Side-chain replacements in a nanobody against a LytTR-type domain

The target was an HTH LytTR-type domain-containing protein from Chitinophaga caeni, with this sequence: MSSRISYFYRDGNNVFIRLITGDDYILNQSLDAIETRLDNRYFFRVTRYMIANHDAIIAYHPLKHGKLGLTLRPEYREPVYVSKPTARKFKQWFEV

The starting binder was this nanobody (VHH): QVQLVETGGGLVQAGGSLRLSCAASGRTSGIKAMAWFRQAPGTEREFVALISDDGITVYADSVKGRFVISRDNDKNMAYLQMNSLKSEDTAIYYCGAATEDPLLSGDIFGIFEYWGQGTQVTVSS

The two are predicted to dock like this:
Amino acid sequence: MSSRISYFYRDGNNVFIRLITGDDYILNQSLDAIETRLDNRYFFRVTRYMIANHDAIIAYHPLKHGKLGLTLRPEYREPVYVSKPTARKFKQWFEV
Amino acid sequence: QVQLVETGGGLVQAGGSLRLSCAASGRTSGIKAMAWFRQAPGTEREFVALISDDGITVYADSVKGRFVISRDNDKNMAYLQMNSLKSEDTAIYYCGAATEDPLLSGDIFGIFEYWGQGTQVTVSS
């Protein structure tokens, strides 16, 4: 059973850990709190509601207004965007 | 160098409660997380809950709201309070311990290297 983390995401009042299998687990910490604990070589705050593992990001593509769209493994229920102010730092982190 | 002993298992009617305890002994100062896993006959061992040394908890969705994990770091104990028990909770419950932080590793289950012998929980209808 694989237990590698794909991403952490907030949904309502809960923060979830989603594994590469698509299974979800419930975490008692905010994304802000866990971001400082995570290894930033492997995890990046891609948007306000998500911290993604490098290995979970299959691809990114440019969008209007300087944003980036992400293709995630497993797929998230809605499109995930990296904002314009974050896009350069994201590319530098992702392409290392 | 870490030994884990589970207690508190037993037979309980559906809707009831049990409290499991896990005592750690040996070289316990390096423990970063303790966890409960369970295994029913014919299935793979499944994650139930974990607690880090600084109080971060993670739960399987199937037990959130019914089970509460806690720990006493001074006594090297972890506990699992199981409420509103269902027949599908029937399993052998294993305590696990890890010397790595589950969030730093990126692999929340693969870091558990120490295991107890398990305690049987049976929920009757």

Residues are numbered sequentially along each chain, without an antibody numbering scheme. All structures and binding effects were predicted, not measured, and may be mistaken.

The site on the target combined strand residues (Phe8, Ile17, Leu19, Tyr25, Ile26), helix residues (Ile34, Arg37) and loop residues (Ser3, Ile5, Asn28, Gln29, Leu38). The binder's CDR2 made backbone hydrogen bonds with target Ile26 and Asn28, while its CDR3 did so with target Ser3 and Ile5 and covered nearby hydrophobic side chains. Binder Asp54 and Asp101 formed salt bridges with target Arg37. Each trial altered the running best, initially the starting design, and was compared with it.

Trial 1. With p.Val58Thr + p.Phe109Gly, computed binding went down sharply. In CDR2, Val58 had rested on target Ile17 and Tyr25, whereas the more polar threonine kept only Tyr25. In CDR3, Phe109 had covered target Met1, Ser3, Leu19 and Tyr25, and glycine retained just the backbone hydrogen bond to Ser3. Lost hydrophobic packing was the likely cause, though the blame could not be divided between the replacements.

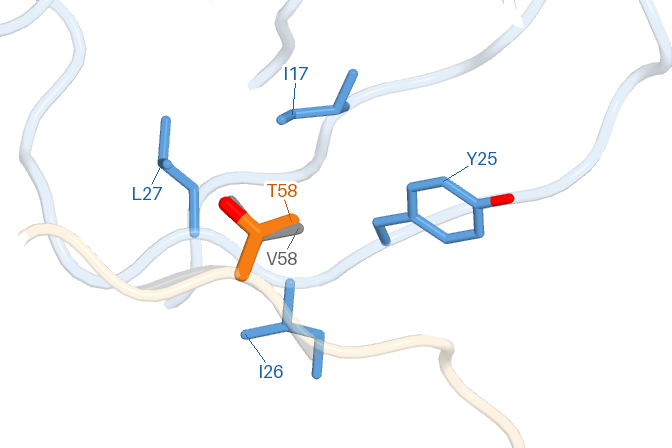
Binder p.Val58Thr beside target Ile17, Tyr25, Ile26 and Leu27, with the old side chain gray, the new one orange and target residues blue. The close-ups each come from a single predicted structure, whose polar contacts are dashed; a bond that most other predictions lack is treated as absent in the text.

Trial 2. The replacement p.Phe109Gln was expected to hurt. Glutamine still lay against target Ser3 and Tyr25 and gained a hydrogen bond to Tyr25, but it gave up Met1, Leu19 and the backbone bond to Ser3. A polar amide was apparently a poor substitute for a nonpolar ring here.

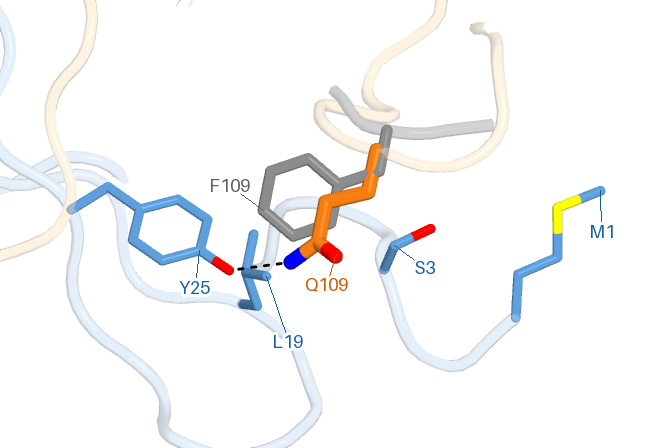
Binder p.Phe109Gln with target Met1, Ser3, Leu19 and Tyr25.

Trial 3. The calculation favored p.Ser52Thr, which entered the running best. Serine and threonine alike only grazed target Arg37 from CDR2, and binder Phe109 lost its contact with target Met1, so the contacts did not explain the gain. The branched side chain may have steadied the loop.

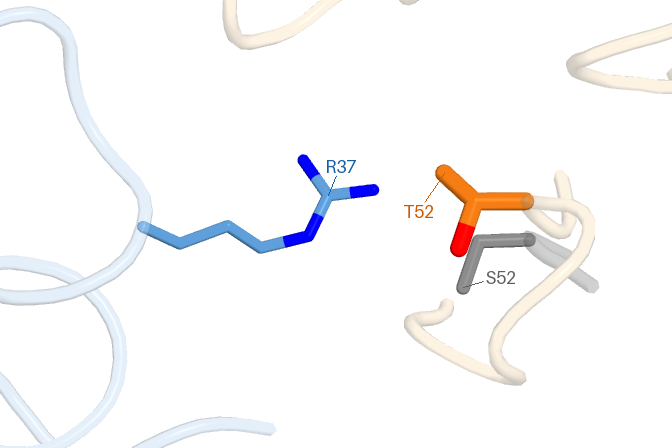
Binder p.Ser52Thr near target Arg37.

Trial 4. Computed binding hardly moved with p.Gly106Ser, and glycine stayed. This CDR3 glycine had shared a backbone hydrogen bond with target Ile5, while serine merely brushed Ser3, Arg4 and Ile5. Packing shifted elsewhere too, with binder Val58 gaining target Tyr25 and binder Leu103 losing target Phe8, so gains and losses may have balanced.

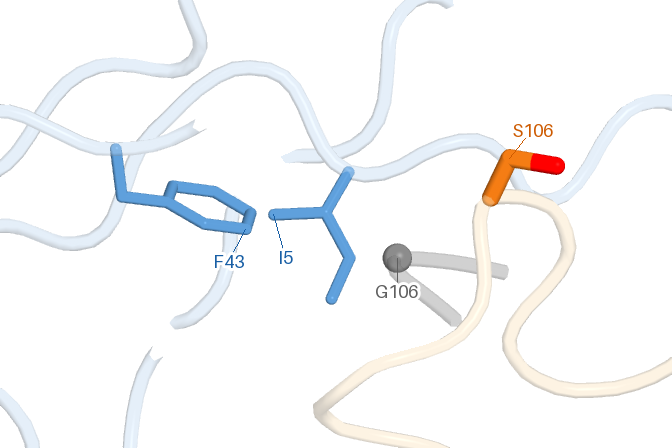
Binder p.Gly106Ser with target Ile5 and Phe43.

Trial 5. The replacement p.Asp54Tyr was predicted to be damaging. Tyrosine in CDR2 could lie against target Arg37 but could not reproduce the aspartate's salt bridge. Binder Asp101 also lost its salt bridge to that arginine, and binder Ile56 its packing there. This suggested that the arginine was better served by opposite charge than by aromatic bulk.

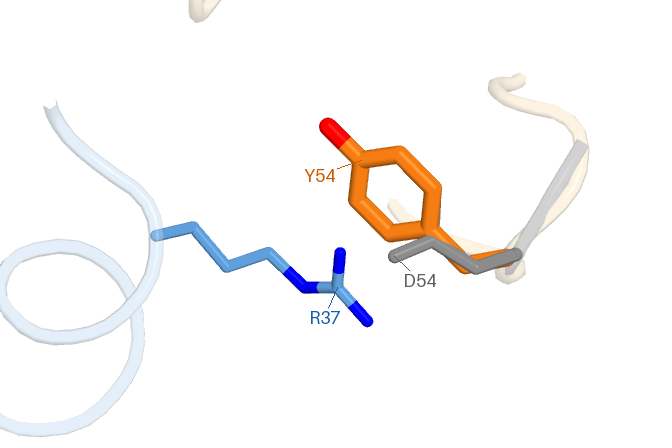
Binder p.Asp54Tyr beside target Arg37.

Trial 6. Under p.Phe109Asp, computed binding went down. Aspartate held on to target Ser3 but abandoned Leu19 and Tyr25, and binder Gly110 lost its backbone hydrogen bond to Ser3. A short, charged side chain prefers water and was probably ill suited to covering this hydrophobic surface.

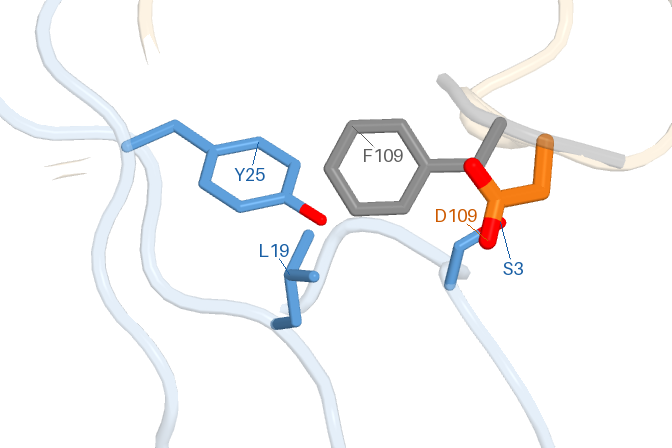
Binder p.Phe109Asp with target Ser3, Leu19 and Tyr25.

Trial 7. The pair p.Thr57Ala + p.Glu113Lys was predicted to be advantageous, and both were carried forward. Alanine in CDR2 preserved the threonine's backbone pairing with target Asn28. Position 113 in CDR3 reversed its charge but had no lasting contact with the target before or after. Elsewhere, binder Leu103 gained packing on target Arg37 and Leu38, and binder Ile108 on target Tyr25. CDR3 may have settled more closely, but this trial could not credit either replacement alone.

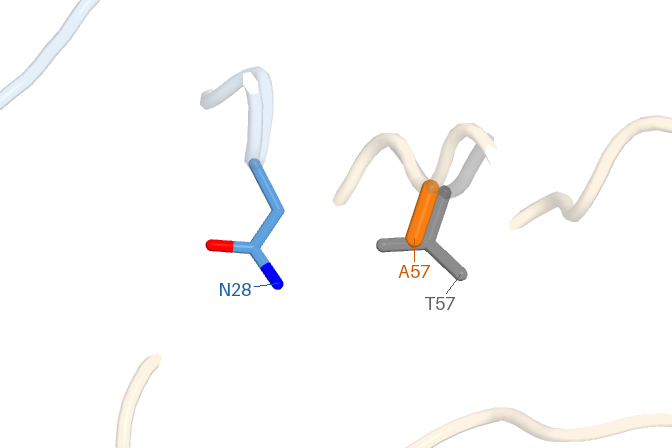
Binder p.Thr57Ala beside target Asn28.

Trial 8. The replacement p.Leu104Gln was predicted to be tolerated, without displacing the running best. Leucine in CDR3 had only skimmed target Arg37 and Asp39, whereas glutamine hydrogen-bonded to the backbone of Arg37. At the edge of an interface, such a bond may simply replace one with water.

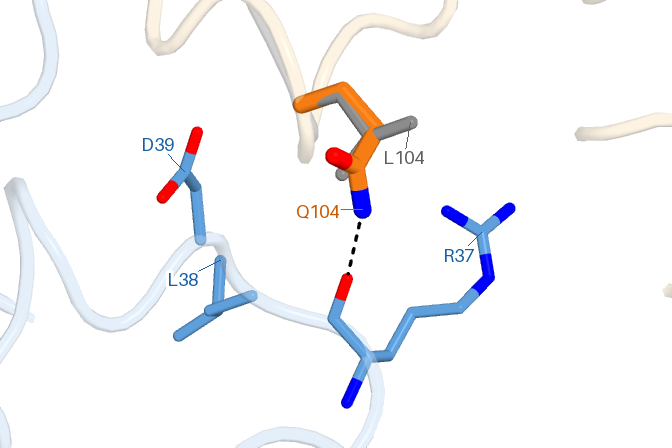
Binder p.Leu104Gln with target Arg37, Leu38 and Asp39.

Trial 9. The calculation disfavored p.Ile56Gly. Isoleucine in CDR2 had leaned on target Gln29 and Arg37, while glycine scarcely reached Asn28 and Gln29. Binder Leu103 also came away from target Phe8, Arg37 and Leu38, although binder Leu104 picked up Arg37 and Leu38. The isoleucine probably both supplied packing and supported the neighboring CDR3 arrangement.

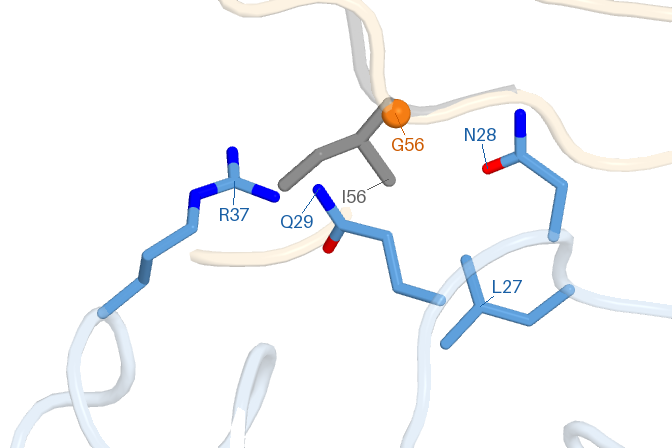
Binder p.Ile56Gly with target Leu27, Asn28, Gln29 and Arg37.

Trial 10. Computed binding went up with p.Ile108Leu, and this design became the running best. Leucine in CDR3 kept the backbone pairing with target Ser3 and the packing on Ile5, Leu19 and Tyr25, and additionally reached Ile17. Binder Leu103 lost target Leu38. Leucine is the same size as isoleucine but branches farther from the backbone, which plausibly fitted this hydrophobic patch better.

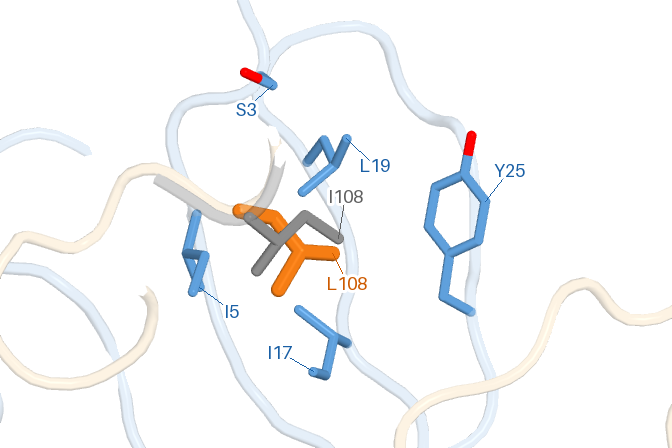
Binder p.Ile108Leu with target Ser3, Ile5, Ile17, Leu19 and Tyr25.

Trial 11. Together, p.Pro102Phe + p.Phe109Asp were expected to hurt. In CDR3, Pro102 had made only glancing contact with target Ile5, whereas phenylalanine packed on Ile5 and Ile17. Aspartate at 109 hydrogen-bonded to target Ser3 but left Tyr25, and binder Ile56 lost target Ile34 and Arg37. The aspartate was the natural suspect after trial 6, but the effect of Phe102 itself remained unknown.

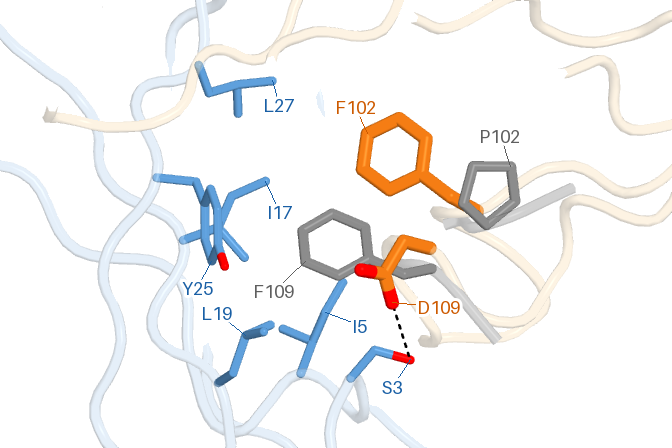
Binder p.Pro102Phe + p.Phe109Asp with target Ser3, Ile5, Ile17, Leu19, Tyr25 and Leu27.

Trial 12. The calculation was indifferent to p.Tyr59Gln, so tyrosine remained. Both residues paired with target Ile26 through the CDR2 backbone, which probably explained why the side chain mattered little. A new hydrogen bond from binder framework Lys64 to target Asn14 brought no evident benefit.

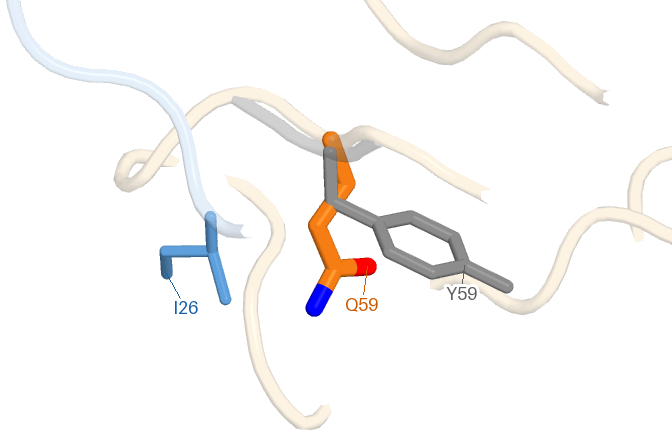
Binder p.Tyr59Gln beside target Ile26.

Trial 13. Tried alone on the current running best, p.Phe109Asp was predicted to be severely damaging. Aspartate touched and hydrogen-bonded to target Ser3 but lost the ring's packing on Tyr25. Binder Asp107 and Gly110 also lost their hydrogen bonds to Ser3, suggesting that the charge disturbed this whole stretch of CDR3.

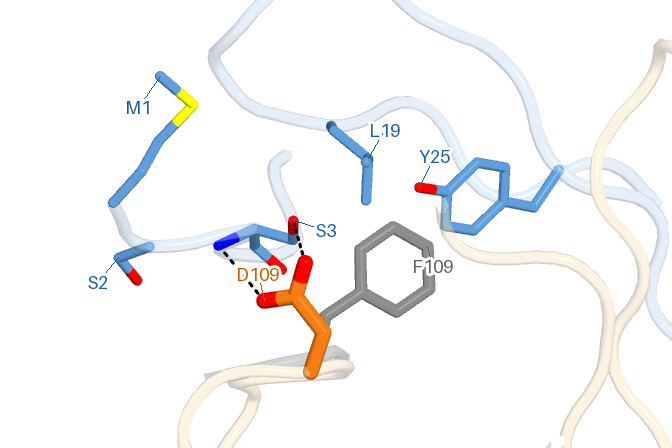
Binder p.Phe109Asp with target Met1, Ser2, Ser3, Leu19 and Tyr25.

Trial 14. On a second attempt, p.Gly106Ser left computed binding about level and was not retained. This time serine preserved the glycine's backbone bond with target Ile5 and added packing on Phe43. There seemed to be room for a small side chain, but little reward for it.

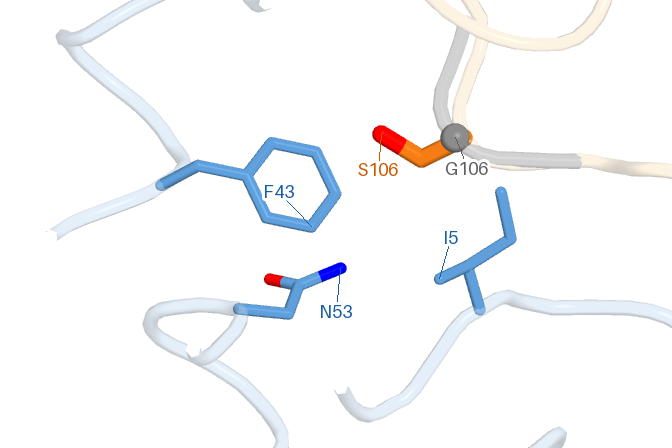
Binder p.Gly106Ser with target Ile5, Phe43 and Asn53.

Trial 15. The combination p.Ala57Thr + p.Phe109Leu was predicted to be tolerated, and the running best stood. Threonine kept the backbone pairing with target Asn28, trading alanine's other contacts there for a side-chain hydrogen bond. Leucine lost the backbone bond to target Ser3 but, like phenylalanine, packed on Ser3 and Tyr25. Glutamine had touched these residues too and fared worse, so nonpolar character seemed to be what counted at 109.

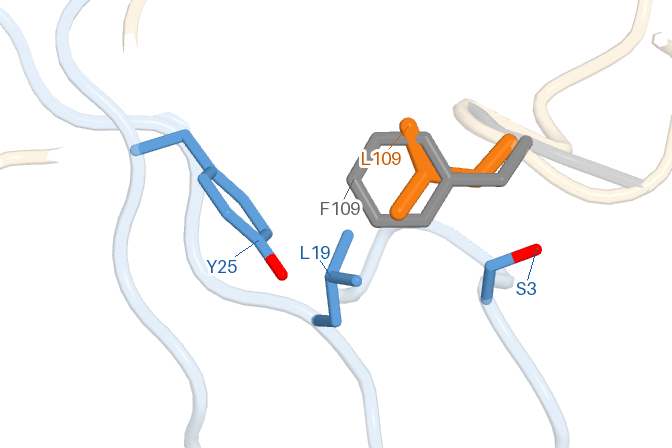
Binder p.Phe109Leu with target Ser3, Leu19 and Tyr25.

Trial 16. By itself, p.Ala57Thr was expected neither to help nor to hurt, and alanine was kept. Backbone pairing with target Asn28 persisted, while alanine's packing and further backbone bond there disappeared. This neutral reversal implied that Leu109 had also been roughly neutral in trial 15. It also hinted that Lys113 contributed to the gain in trial 7, although that replacement was never tested alone.

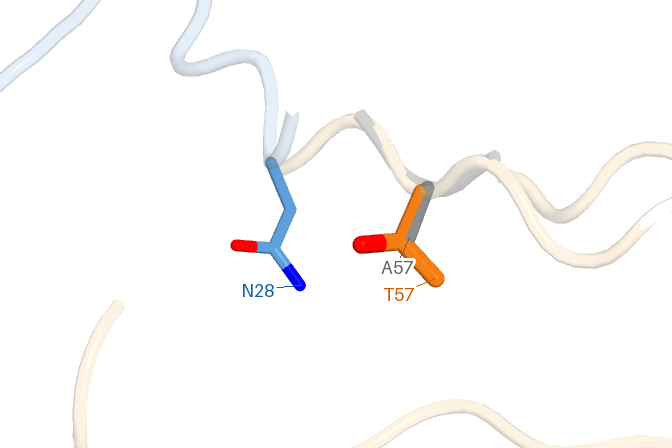
Binder p.Ala57Thr beside target Asn28.

Trial 17. With p.Leu103Tyr, computed binding stayed much the same, and leucine remained. Tyrosine in CDR3 kept the leucine's packing on target Phe8, Ile34 and Arg37 and extended to Leu27. The ring was accommodated, but leucine perhaps already covered the useful surface.

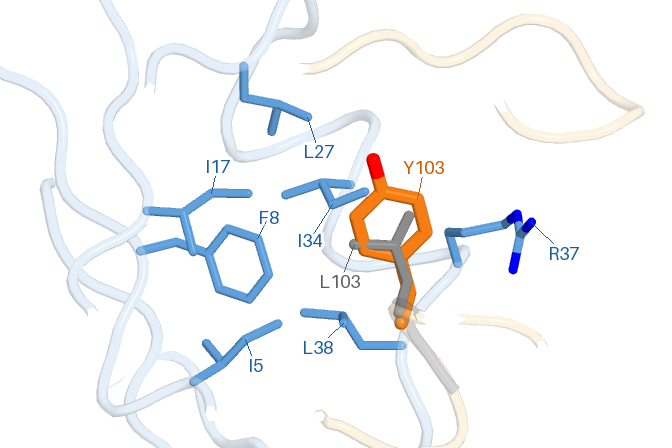
Binder p.Leu103Tyr with target Ile5, Phe8, Ile17, Leu27, Ile34, Arg37 and Leu38.

Trial 18. The replacement p.Leu104Ile was neither favored nor disfavored by the calculation and was not adopted. Leucine had lightly touched target Arg37 and Asp39, and isoleucine only Arg37. Unlike at position 108, moving the branch made no difference, presumably because this side chain had little to fit against.

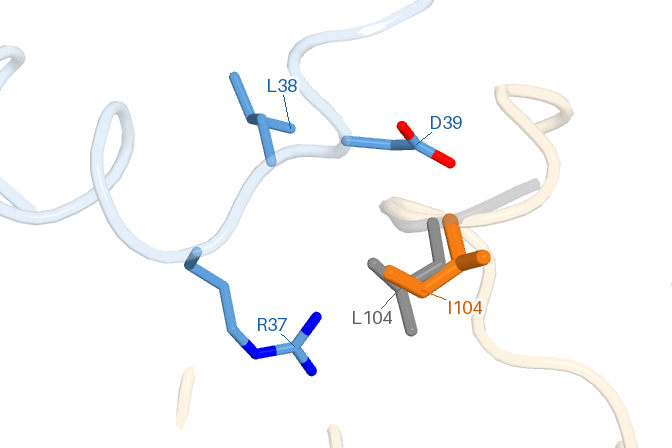
Binder p.Leu104Ile with target Arg37, Leu38 and Asp39.

The best design overall came from trial 10 and carried p.Ser52Thr + p.Thr57Ala + p.Ile108Leu + p.Glu113Lys. Its predicted binding was far better than that of the start, and its interface was modelled with confidence. Its sequence was: QVQLVETGGGLVQAGGSLRLSCAASGRTSGIKAMAWFRQAPGTEREFVALITDDGIAVYADSVKGRFVISRDNDKNMAYLQMNSLKSEDTAIYYCGAATEDPLLSGDLFGIFKYWGQGTQVTVSS

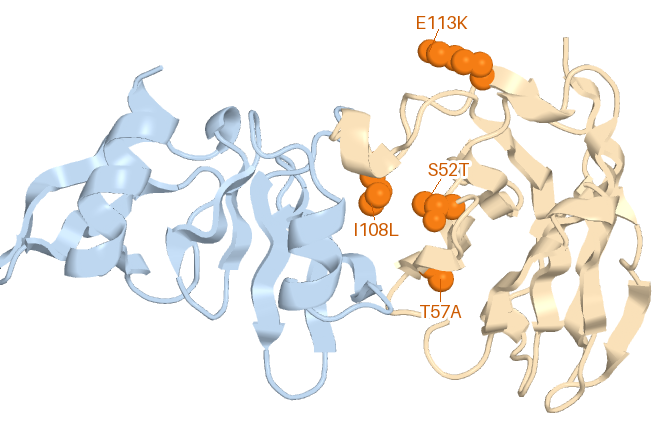
The final complex, with the target pale blue, the binder pale orange and side chains differing from the start as orange spheres.

The predictions favored a binder that covered the target's hydrophobic patch of Ile5, Ile17, Leu19 and Tyr25. Leucine suited binder position 108 better than isoleucine, and 109 called for a sizable nonpolar residue, phenylalanine or leucine. Around target Arg37, they favored aspartate at binder 54, accompanied by Asp101, with nonpolar bulk at 56 and leucine or tyrosine at 103.

Backbone hydrogen bonds from binder 57 and 59 to target Asn28 and Ile26, and from binder 106 and 108 to target Ile5 and Ser3, framed the modelled interface. Binder positions 57, 59, 104 and 106 accepted the alternatives tried. Threonine at 52 was favored for unclear reasons, and Lys113 only in company with Ala57.

The calculation argued against polar or acidic residues at binder 109, against stripping the side chain from 56, against giving up the charge at 54, and against combining Thr58 with Gly109.